Designing an antibody Fv against a FERM domain-containing protein from Bacillota

The target: MSHPKKYVNAKEVLPPHLVKEIQKYVQGKHLYIPCTERKTWGSATGSREELRERNRDIVRRYRSGMNMEQLAKMFHLSVERIESIVYSSEI

The starting Fv, with VH and VL each numbered sequentially: VH: QVQLVQSGAEVKKPGSSVKVSCKASGYTFTDYNIHWVRQAPGQGLEWIGYIDPEVGDTEYNQKFKDKATITADESTNTAYMELSSLRSEDTAVYYCARIGLHDSYWGQGTLVTVSS VL: DIQMTQSPSTLSASVGDRVTITCSASSSVKGIHWYQQKPGKAPKLLIYTSSSLASGVPARFSGSGSGTEFTLTISSLQPDDFATYYCHQIFPLPLTFGQGTKVEVK

Predicted complex (target, then binder):
């Protein structure tokens, strides 16, 4: 599930000279700027509520039949962390 | 090597409180729950509760929910358990433990003695 | 809540004996851990998830069982094995421990 796109005014986040450079190519439109690196699910940079939601998704997929190694790869977590999350939910 | 090192023994008067620490090393602290277990003199083991250090969520044995408060500090890799309103029957060795599906690591235990 | 009942509570044995300790759950559990504890020491994991030998534990220890009935076996008791043994279920909460089985010299 993709994160809903948040539209940010370029003037709010970029220096004026870069905005002018971009305007040589596009104006008055929404521009998608791709990430150079994909943010992992549940990385240390997520909020606690985002991490709780990640954990609920992990448990849901586990109960639907995914094994722990598949979940570890999907969520970029250790197998041990997946076990801890699932173990806590069975409690 | 996974290691859990607990704070030293405490002698307390009835009605007071105590906070026991459990410093973890040798693994990623936020990847595992920390459990607390007590053992009264000459008695068996009794589960108190746990904390998930990544999200701060806790679960308690109903017997201890008004007695124990479990916290964790990610910056120091340390879990804590505070016992309030101490009574003589709270005299026990208190263990922290990392209890998983495939392994289990225990601190050395902290003796809390409550006497008037 | 799950109740774990160990049998026997105390067992007298000699070095070389085959020792069997049972742990019964009040309802089906997905697995248990077995621990050894000596006076003044923390519990030491012997068997995880009912039947798997923990790292560094001698091969004379083994575990078996599923559902409600679980067994810890010491194939040939050694002097180092005189201790108290505990089980607990892995799920559900609250975690409950058996009352312990003390293995003592005959």
């Amino acid at each position: 599930m993709s994160h809903p796109k948040k539209y940010v005014n370029a003037k709010e986040v970029l220096p004026p000279h870069l905005v002018k450079e971009i305007q040589k190519y596009v104006q008055g439109k929404h521009l998608y700027i791709p990430c150079t690196e994909r943010k992992t699910w549940g990385s240390a940079t997520g909020s606690r509520e985002e991490l709780r939601e990640r954990n609920r998704d992990i448990v849901r997929r586990y109960r639907s039949g995914m094994n722990m190694e598949q979940l570890a790869k999907m969520f970029h977590l250790s197998v041990e962390r997946i076990e801890s999350i699932v173990y806590s939910s069975e409690i | 090597q996974v290691q859990l090192v607990q704070s030293g023994a405490e002698v307390k008067k009835p009605g007071s409180s105590v906070k026991v620490s459990c410093k973890a090393s040798g693994y990623t602290f936020t990847d595992y729950n920390i459990h607390w277990v007590r053992q009264a003199p000459g008695q068996g083991l009794e589960w108190i509760g746990y904390i998930d250090p990544e999200v701060g969520d806790t679960e308690y044995n109903q017997k201890f929910k008004d007695k124990a408060t479990i916290t964790a500090d990610e910056s120091t890799n340390t879990a804590y358990m505070e016992l309030s309103s101490l009574r003589s029957e709270d005299t026990a060795v208190y263990y922290c433990a990392r209890i998983g599906l495939h392994d289990s690591y225990w601190g050395q235990g902290t003796l809390v003695t409550v006497s008037s | 809540d799950i109740q774990m009942t160990q049998s026997p509570s105390t067992l007298s044995a000699s070095v070389g004996d085959r020792v069997t300790i049972t742990c019964s759950a009040s309802s089906s559990v997905k697995g248990i851990h077995w621990y050894q504890q000596k006076p003044g020491k923390a519990p030491k994991l012997l068997i995880y998830t009912s039947s798997s030998l923990a790292s560094g534990v001698p091969a004379r220890f083994s575990g078996s069982g599923s559902g409600t009935e679980f067994t810890l076996t010491i194939s040939s008791l050694q002097p180092d094995d005189f201790a108290t043994y505990y089980c607990h279920q892995i799920f559900p909460l609250p975690l409950t421990f058996g009352q312990g089985t003390k293995v003592e010299v005959k």

All the structures and binding effects here come from prediction, with none measured in a laboratory.

Does the VH L101M mutant weaken or strengthen the association with the target? It is predicted to do neither. In CDR-H3, Leu101 rests against the target's Glu83 and Tyr87. Methionine, also hydrophobic but more flexible, keeps only Tyr87, and the salt bridge from VL Lys30 to target Glu90 disappears. These losses seem to cost little, and the starting design remains the parent sequence.

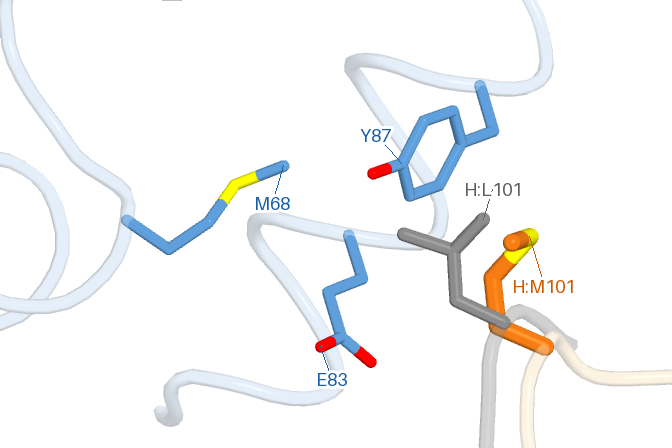
VH L101M near target Glu83 and Tyr87, with the old side chain gray, the new one orange and target residues blue. Here and below, any dashes link polar atoms that lie close in one sampled model; the text goes by what most predictions agree on, which may be fewer bonds.

Suppose someone claims that VH D57W binds better than the parent sequence. Do you agree? The prediction disagrees: it binds far worse. Asp57, in CDR-H2, forms a salt bridge with target Arg52. Tryptophan replaces that charge with a bulky ring, and the mutant cannot be placed reliably on the target. Both charge and size may matter.

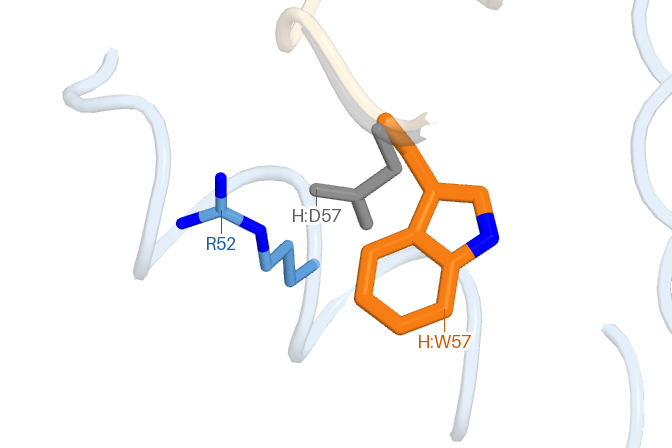
VH D57W, laid onto the earlier pose, beside target Arg52.

Is there any binding benefit from combining VH D31I, V55T and H102N with VL F91M? None; they are a large predicted liability. In the parent sequence, VH Asp31 (CDR-H1) hydrogen-bonds to target Ser78, VH Val55 (CDR-H2) meets Leu51 and Arg52, VH His102 (CDR-H3) hydrogen-bonds to Glu83, and VL Phe91 (CDR-L3) lies against Tyr87 and Glu90. With all of these changed, no dependable complex emerges, and we cannot single out a cause.

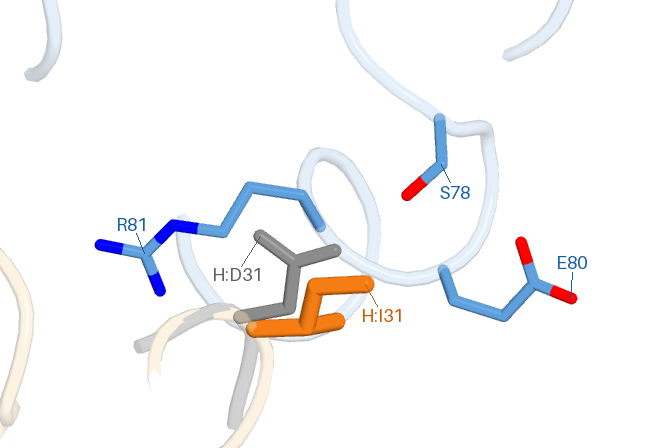
VH D31I with target Ser78, Glu80 and Arg81.

How would you describe the impact of VH N33L on binding? Positive, according to the prediction. Asn33, in CDR-H1, hydrogen-bonds to target Ser88. Leucine gives up that bond but settles against both Tyr87 and Ser88, while VH Asp31 gains a backbone hydrogen bond with target Ser84. Covering the tyrosine with a hydrophobic side chain is probably worth more than an exposed hydrogen bond. This mutant becomes the parent sequence.

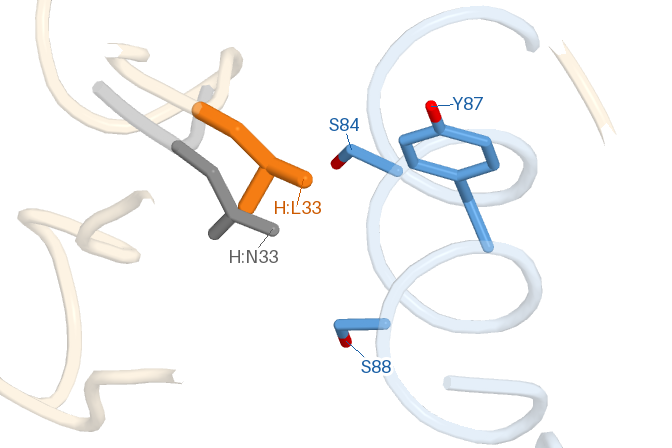
VH N33L with target Ser84, Tyr87 and Ser88.

What's the likely effect of VH D52N and L101A together with VL I90L and L93S? A large predicted loss in binding, with no trustworthy placement. Asparagine removes the charge that pairs VH Asp52, in CDR-H2, with target Arg81. Alanine and serine shorten the leucines that touch target Glu83 and Ile91. The remaining edit alters VL Ile90, in CDR-L3, which has a backbone hydrogen bond with target Tyr87. Any of these could contribute.

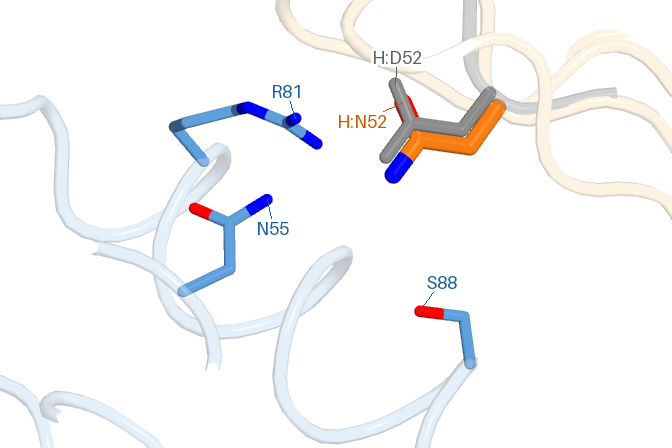
VH D52N, laid onto the earlier pose, with target Asn55, Arg81 and Ser88.

How does a mutant with VH T30A, L33I and V55I plus VL F91R stack up against the parent sequence? Far behind it in predicted binding. VH position 30 only grazes target Arg81 either way. VH Ile33 and Ile55 add backbone hydrogen bonds with target Ser84 and Arg48, respectively, but Ile33 leaves Tyr87. The VL contacts from positions 30 and 91 to target Glu90 go, as does that from Leu93 to Ile91. The new bonds apparently cannot offset the losses around the target's C-terminus.

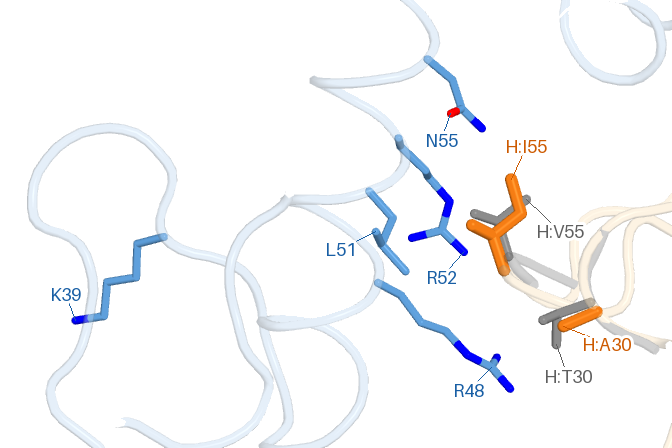
VH V55I and T30A with target Arg48, Leu51, Arg52 and Asn55.

Does VH V55Q weaken or strengthen the association? It weakens it greatly, in the prediction. Val55 nestles against target Leu51 and Arg52 and has a backbone hydrogen bond with Arg52. With the longer, polar glutamine, the binder finds no convincing position. Since this edit stands alone, we can infer that the spot suits a compact hydrophobic side chain.

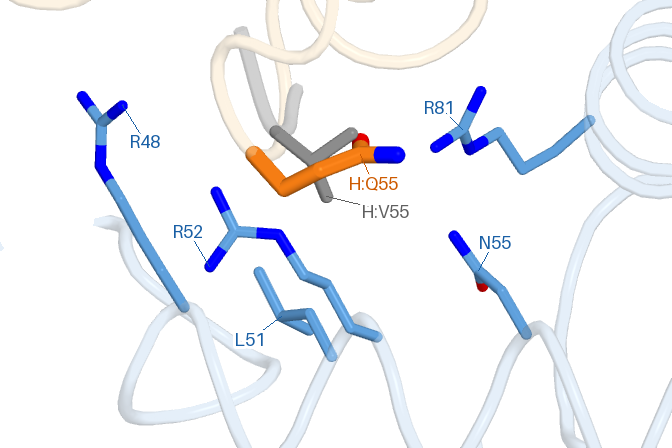
VH V55Q with target Arg48, Leu51, Arg52 and Arg81.

Would you agree that VH G56D improves on the parent sequence? The prediction says it binds worse. Gly56, in CDR-H2, only brushes target Arg48, whereas aspartate forms a salt bridge with it. Elsewhere, however, VH His102 loses target Glu83, VL Lys30 loses Glu90 and VL Leu93 loses Ile91. Replacing the flexible glycine may change how the whole Fv sits, so an attractive local pair can be a poor bargain.

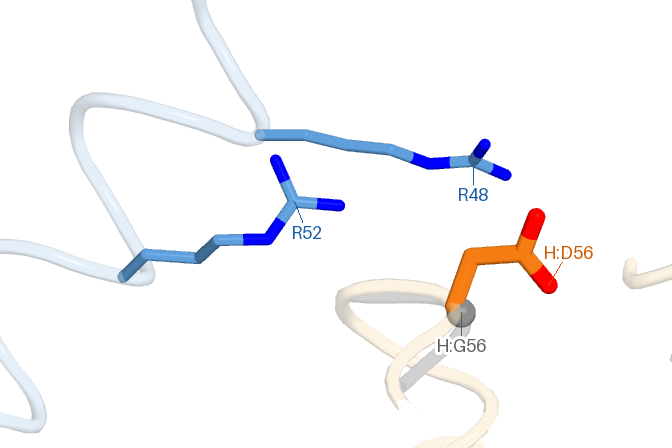
VH G56D with target Arg48 and Arg52.

Any binding benefit from VH D57M? None; it is a predicted liability. The salt bridge to target Arg52 gives way to faint contact with Arg52 and Ser88. VH Leu33 and VL Ile90 also lose their interactions with target Tyr87, and VH His102 its bond to Glu83. Methionine does less harm than tryptophan, but both results suggest that the negative charge matters here.

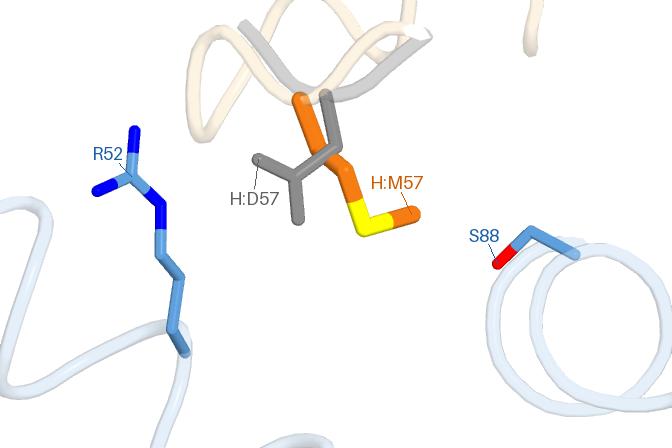
VH D57M with target Arg52 and Ser88.

What impact would you expect from VH D31G? A negative one is predicted. Asp31 hydrogen-bonds to target Ser78, leans on Arg81 and has a backbone hydrogen bond with Ser84. Glycine merely skims Arg81 and Ser84. With no other contacts lost, the missing side chain, and perhaps a looser loop, is the likely explanation.

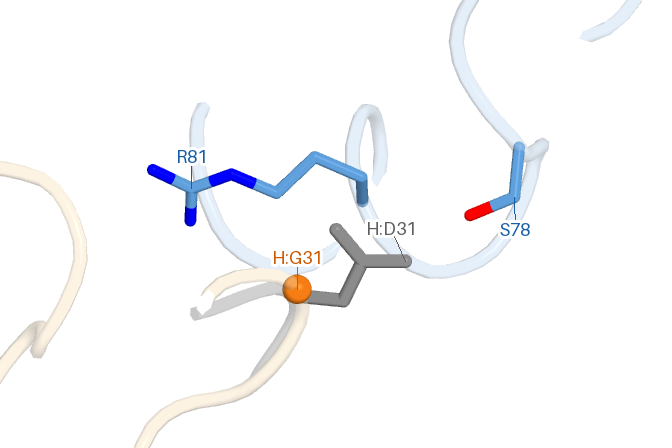
VH D31G with target Ser78 and Arg81.

What's the likely effect of VL K30R, F91L, L93M and L95V together? A predicted loss in binding. In CDR-L1, Arg30 keeps lysine's charge but not its salt bridge to target Glu90. In CDR-L3, Leu91 holds target Tyr87 but drops Glu90, Met93 moves from Ile91 to Tyr87, and Val95 loses a marginal touch on Tyr87. VH Leu33 also leaves that tyrosine. Conservative edits, it seems, can add up to a looser fit.

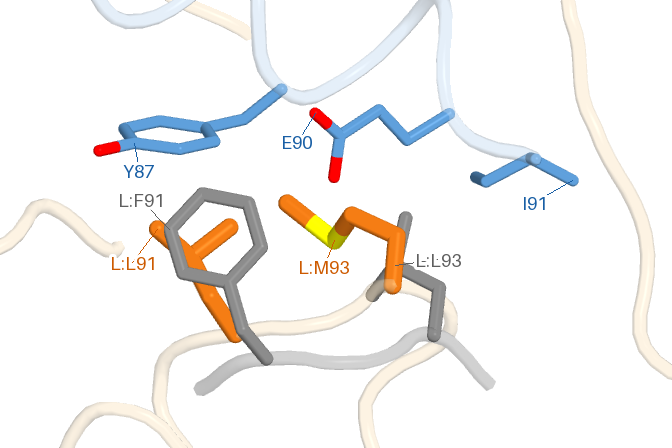
VL F91L and L93M with target Tyr87, Glu90 and Ile91.

How does a mutant with VH Y32L, G100S and L101M plus VL P92Y compare with the parent sequence? Far ahead of it in predicted binding. VH Met101 reaches target Tyr87 as well as Glu83, where leucine in this background reaches only Glu83. In CDR-H1, Leu32 just grazes target Glu80, which tyrosine rested against, and Ser84. Neither VH Ser100 (CDR-H3) nor VL Tyr92 (CDR-L3) makes lasting target contact. Meanwhile VH Asp31 loses target Ser84, VL Lys30 its bridge to Glu90, and VL Phe91 its hold on Tyr87.

These contacts do not explain so large a gain, and L101M alone was neutral in the starting design, so no single edit earns the credit. All four carry forward in the new parent sequence.

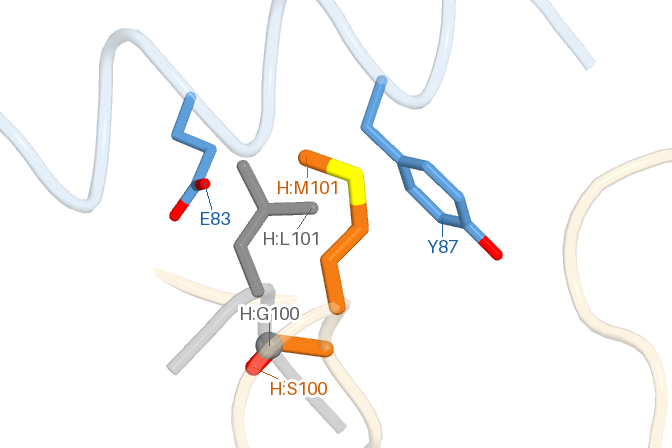
VH L101M and G100S with target Glu83 and Tyr87.

Do VH D31R, L32V and V55S with VL L93M weaken or strengthen the association? They are predicted to weaken it greatly, and the binder shifts on the target. VH Arg31 trades the bond to target Ser78 for a salt bridge with Glu80 and a backbone bond with Arg81. VH Val32 meets Glu80, VL Met93 keeps Ile91, and VH Leu33 and VL Phe91 regain Ser88 and Tyr87. But VH Ser55 loses valine's close fit with target Leu51 and Arg52, a plausible though unisolated cause.

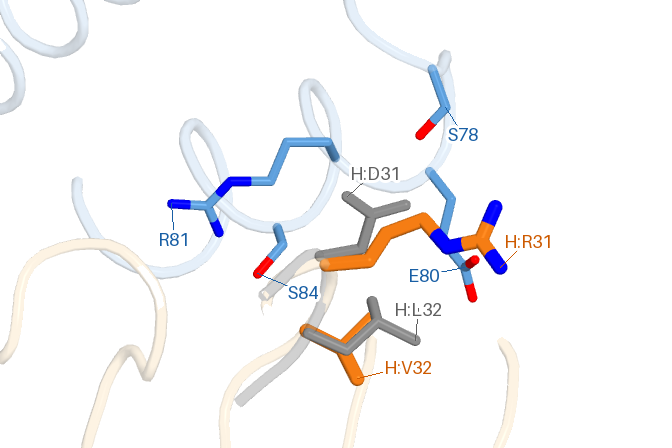
VH D31R and L32V with target Ser78, Glu80, Arg81 and Ser84.

Someone claims that VH Y50S, D52G, E54D and V55S make a better binder. Agree or disagree? Disagree; predicted binding is far worse, and the placement is uncertain. These edits shrink much of CDR-H2: Tyr50, which touches target Ile91; Asp52, paired with Arg81; Glu54, bridging Arg54 and Arg81; and Val55, against Leu51 and Arg52. Even E54D, which keeps the charge, shortens its reach, though its share is unknown.

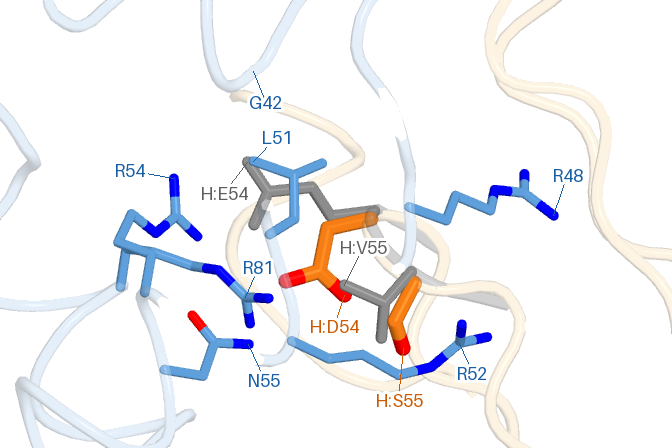
VH E54D and V55S, laid onto the earlier pose, with target Leu51, Arg52, Arg54 and Arg81.

Is there any benefit from VH L32N, L33D and M101L with VL K30N? None; the predicted penalty is large, and no reliable complex forms. VH Leu32 and VL Lys30 have only slight contacts to lose, but VH Leu33 and Met101 both lie against target Tyr87. Putting a charge at position 33, where leucine helped, is a reasonable suspect, although the other edits may contribute.

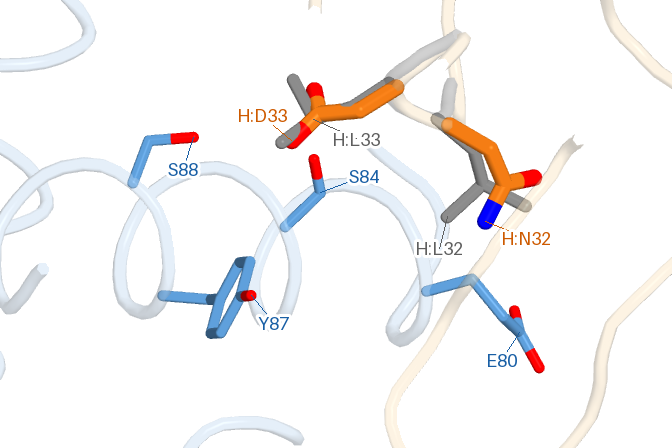
VH L33D and L32N, laid onto the earlier pose, with target Glu80, Ser84, Tyr87 and Ser88.

How would you describe the impact of VL F91Y? Negligible, in the prediction. In the current parent sequence, Phe91 only brushes target Glu90 and Ile91, and tyrosine does the same. The added hydroxyl apparently finds neither a partner nor an obstacle, and the edit is not kept.

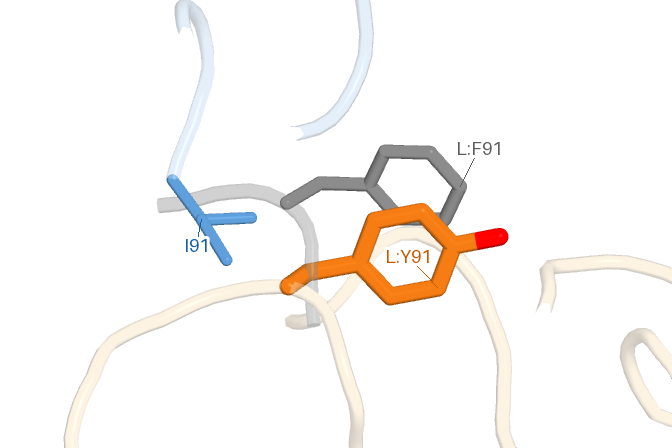
VL F91Y beside target Ile91.

What's the likely effect of VH L32Y, D52Y and V55F with VL L95V? A large predicted loss, with no credible arrangement of the complex. VH Leu32 and VL Leu95 touch the target only lightly. The CDR-H2 edits, though, remove the salt bridge to target Arg81 and put large rings where small side chains met Arg81, Leu51 and Arg52. Crowding and lost charge are both plausible.

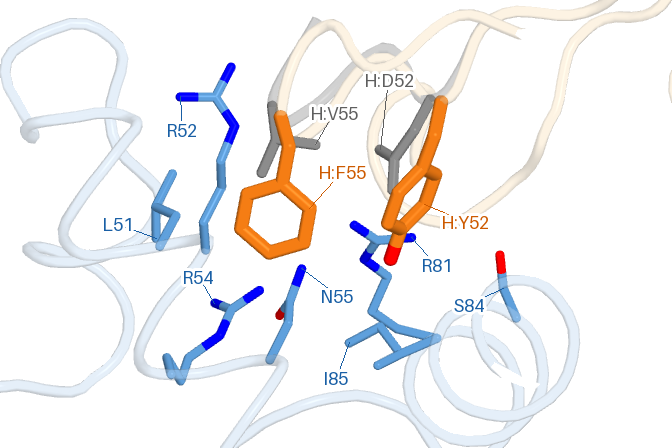
VH V55F and D52Y, laid onto the earlier pose, with target Leu51, Arg52, Arg54 and Arg81.

How do VH L32N and L33I with VL K30A and G31S stack up against the parent sequence? Behind it in predicted binding. VH Ile33 keeps target Tyr87, and VH Asn32 still grazes Ser84 but not Glu80. In CDR-L1, Ala30 loses a faint contact with target Glu90, and position 31 stays clear of the target. VH Met101 and His102 both let go of target Glu83, so the cost may arise indirectly, through CDR-H3.

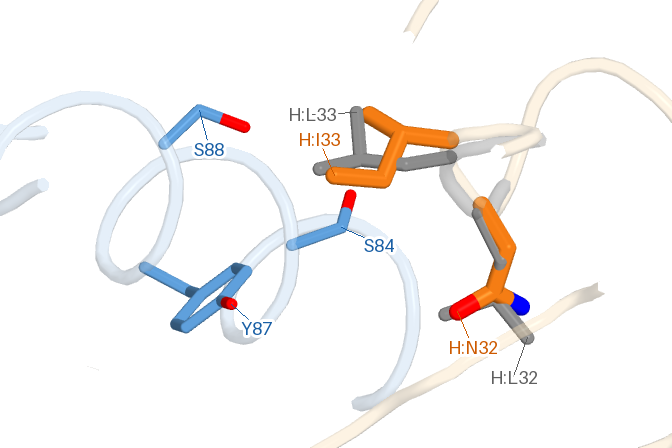
VH L33I and L32N with target Ser84, Tyr87 and Ser88, the old binder laid onto the new pose.

The best design overall carries VH Y32L, N33L, G100S and L101M and VL P92Y. It is predicted to bind far better than the starting Fv, with a confidently modelled interface.

Its sequence: VH: QVQLVQSGAEVKKPGSSVKVSCKASGYTFTDLLIHWVRQAPGQGLEWIGYIDPEVGDTEYNQKFKDKATITADESTNTAYMELSSLRSEDTAVYYCARISMHDSYWGQGTLVTVSS VL: DIQMTQSPSTLSASVGDRVTITCSASSSVKGIHWYQQKPGKAPKLLIYTSSSLASGVPARFSGSGSGTEFTLTISSLQPDDFATYYCHQIFYLPLTFGQGTKVEVK

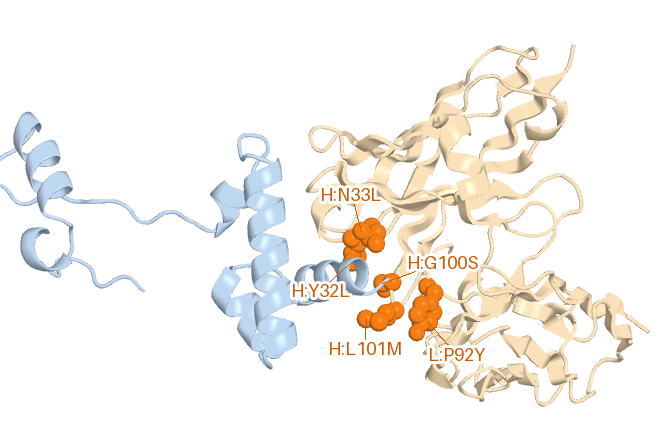
The final complex, with the target pale blue, the binder pale orange and side chains that differ from the start as orange spheres.

What, then, does this target want? The predictions favor an acidic CDR-H2 facing its arginines: VH Asp52 for Arg81, Glu54 for Arg54 and Arg81, and Asp57 for Arg52. Among these they favor a compact, hydrophobic VH Val55 against target Leu51 and Arg52, with glycine beside it at 56. VH Asp31 and His102 supply hydrogen bonds to target Ser78 and Glu83. Around target Tyr87 and Ile91, the predictions favor largely hydrophobic partners: VH Leu33 and Met101 for the tyrosine, which also has a backbone bond with VL Ile90, and VH Tyr50 and VL Leu93 for the isoleucine. VL position 91 accepts phenylalanine or tyrosine.

Edits made alone argue against losing the acid at VH 57, placing a long polar side chain at VH 55, or stripping VH 31 to glycine. The other CDR-H2 acids changed only in groups, so their importance is less certain. The predictions also warn against chasing a new salt bridge at the expense of contacts already in place.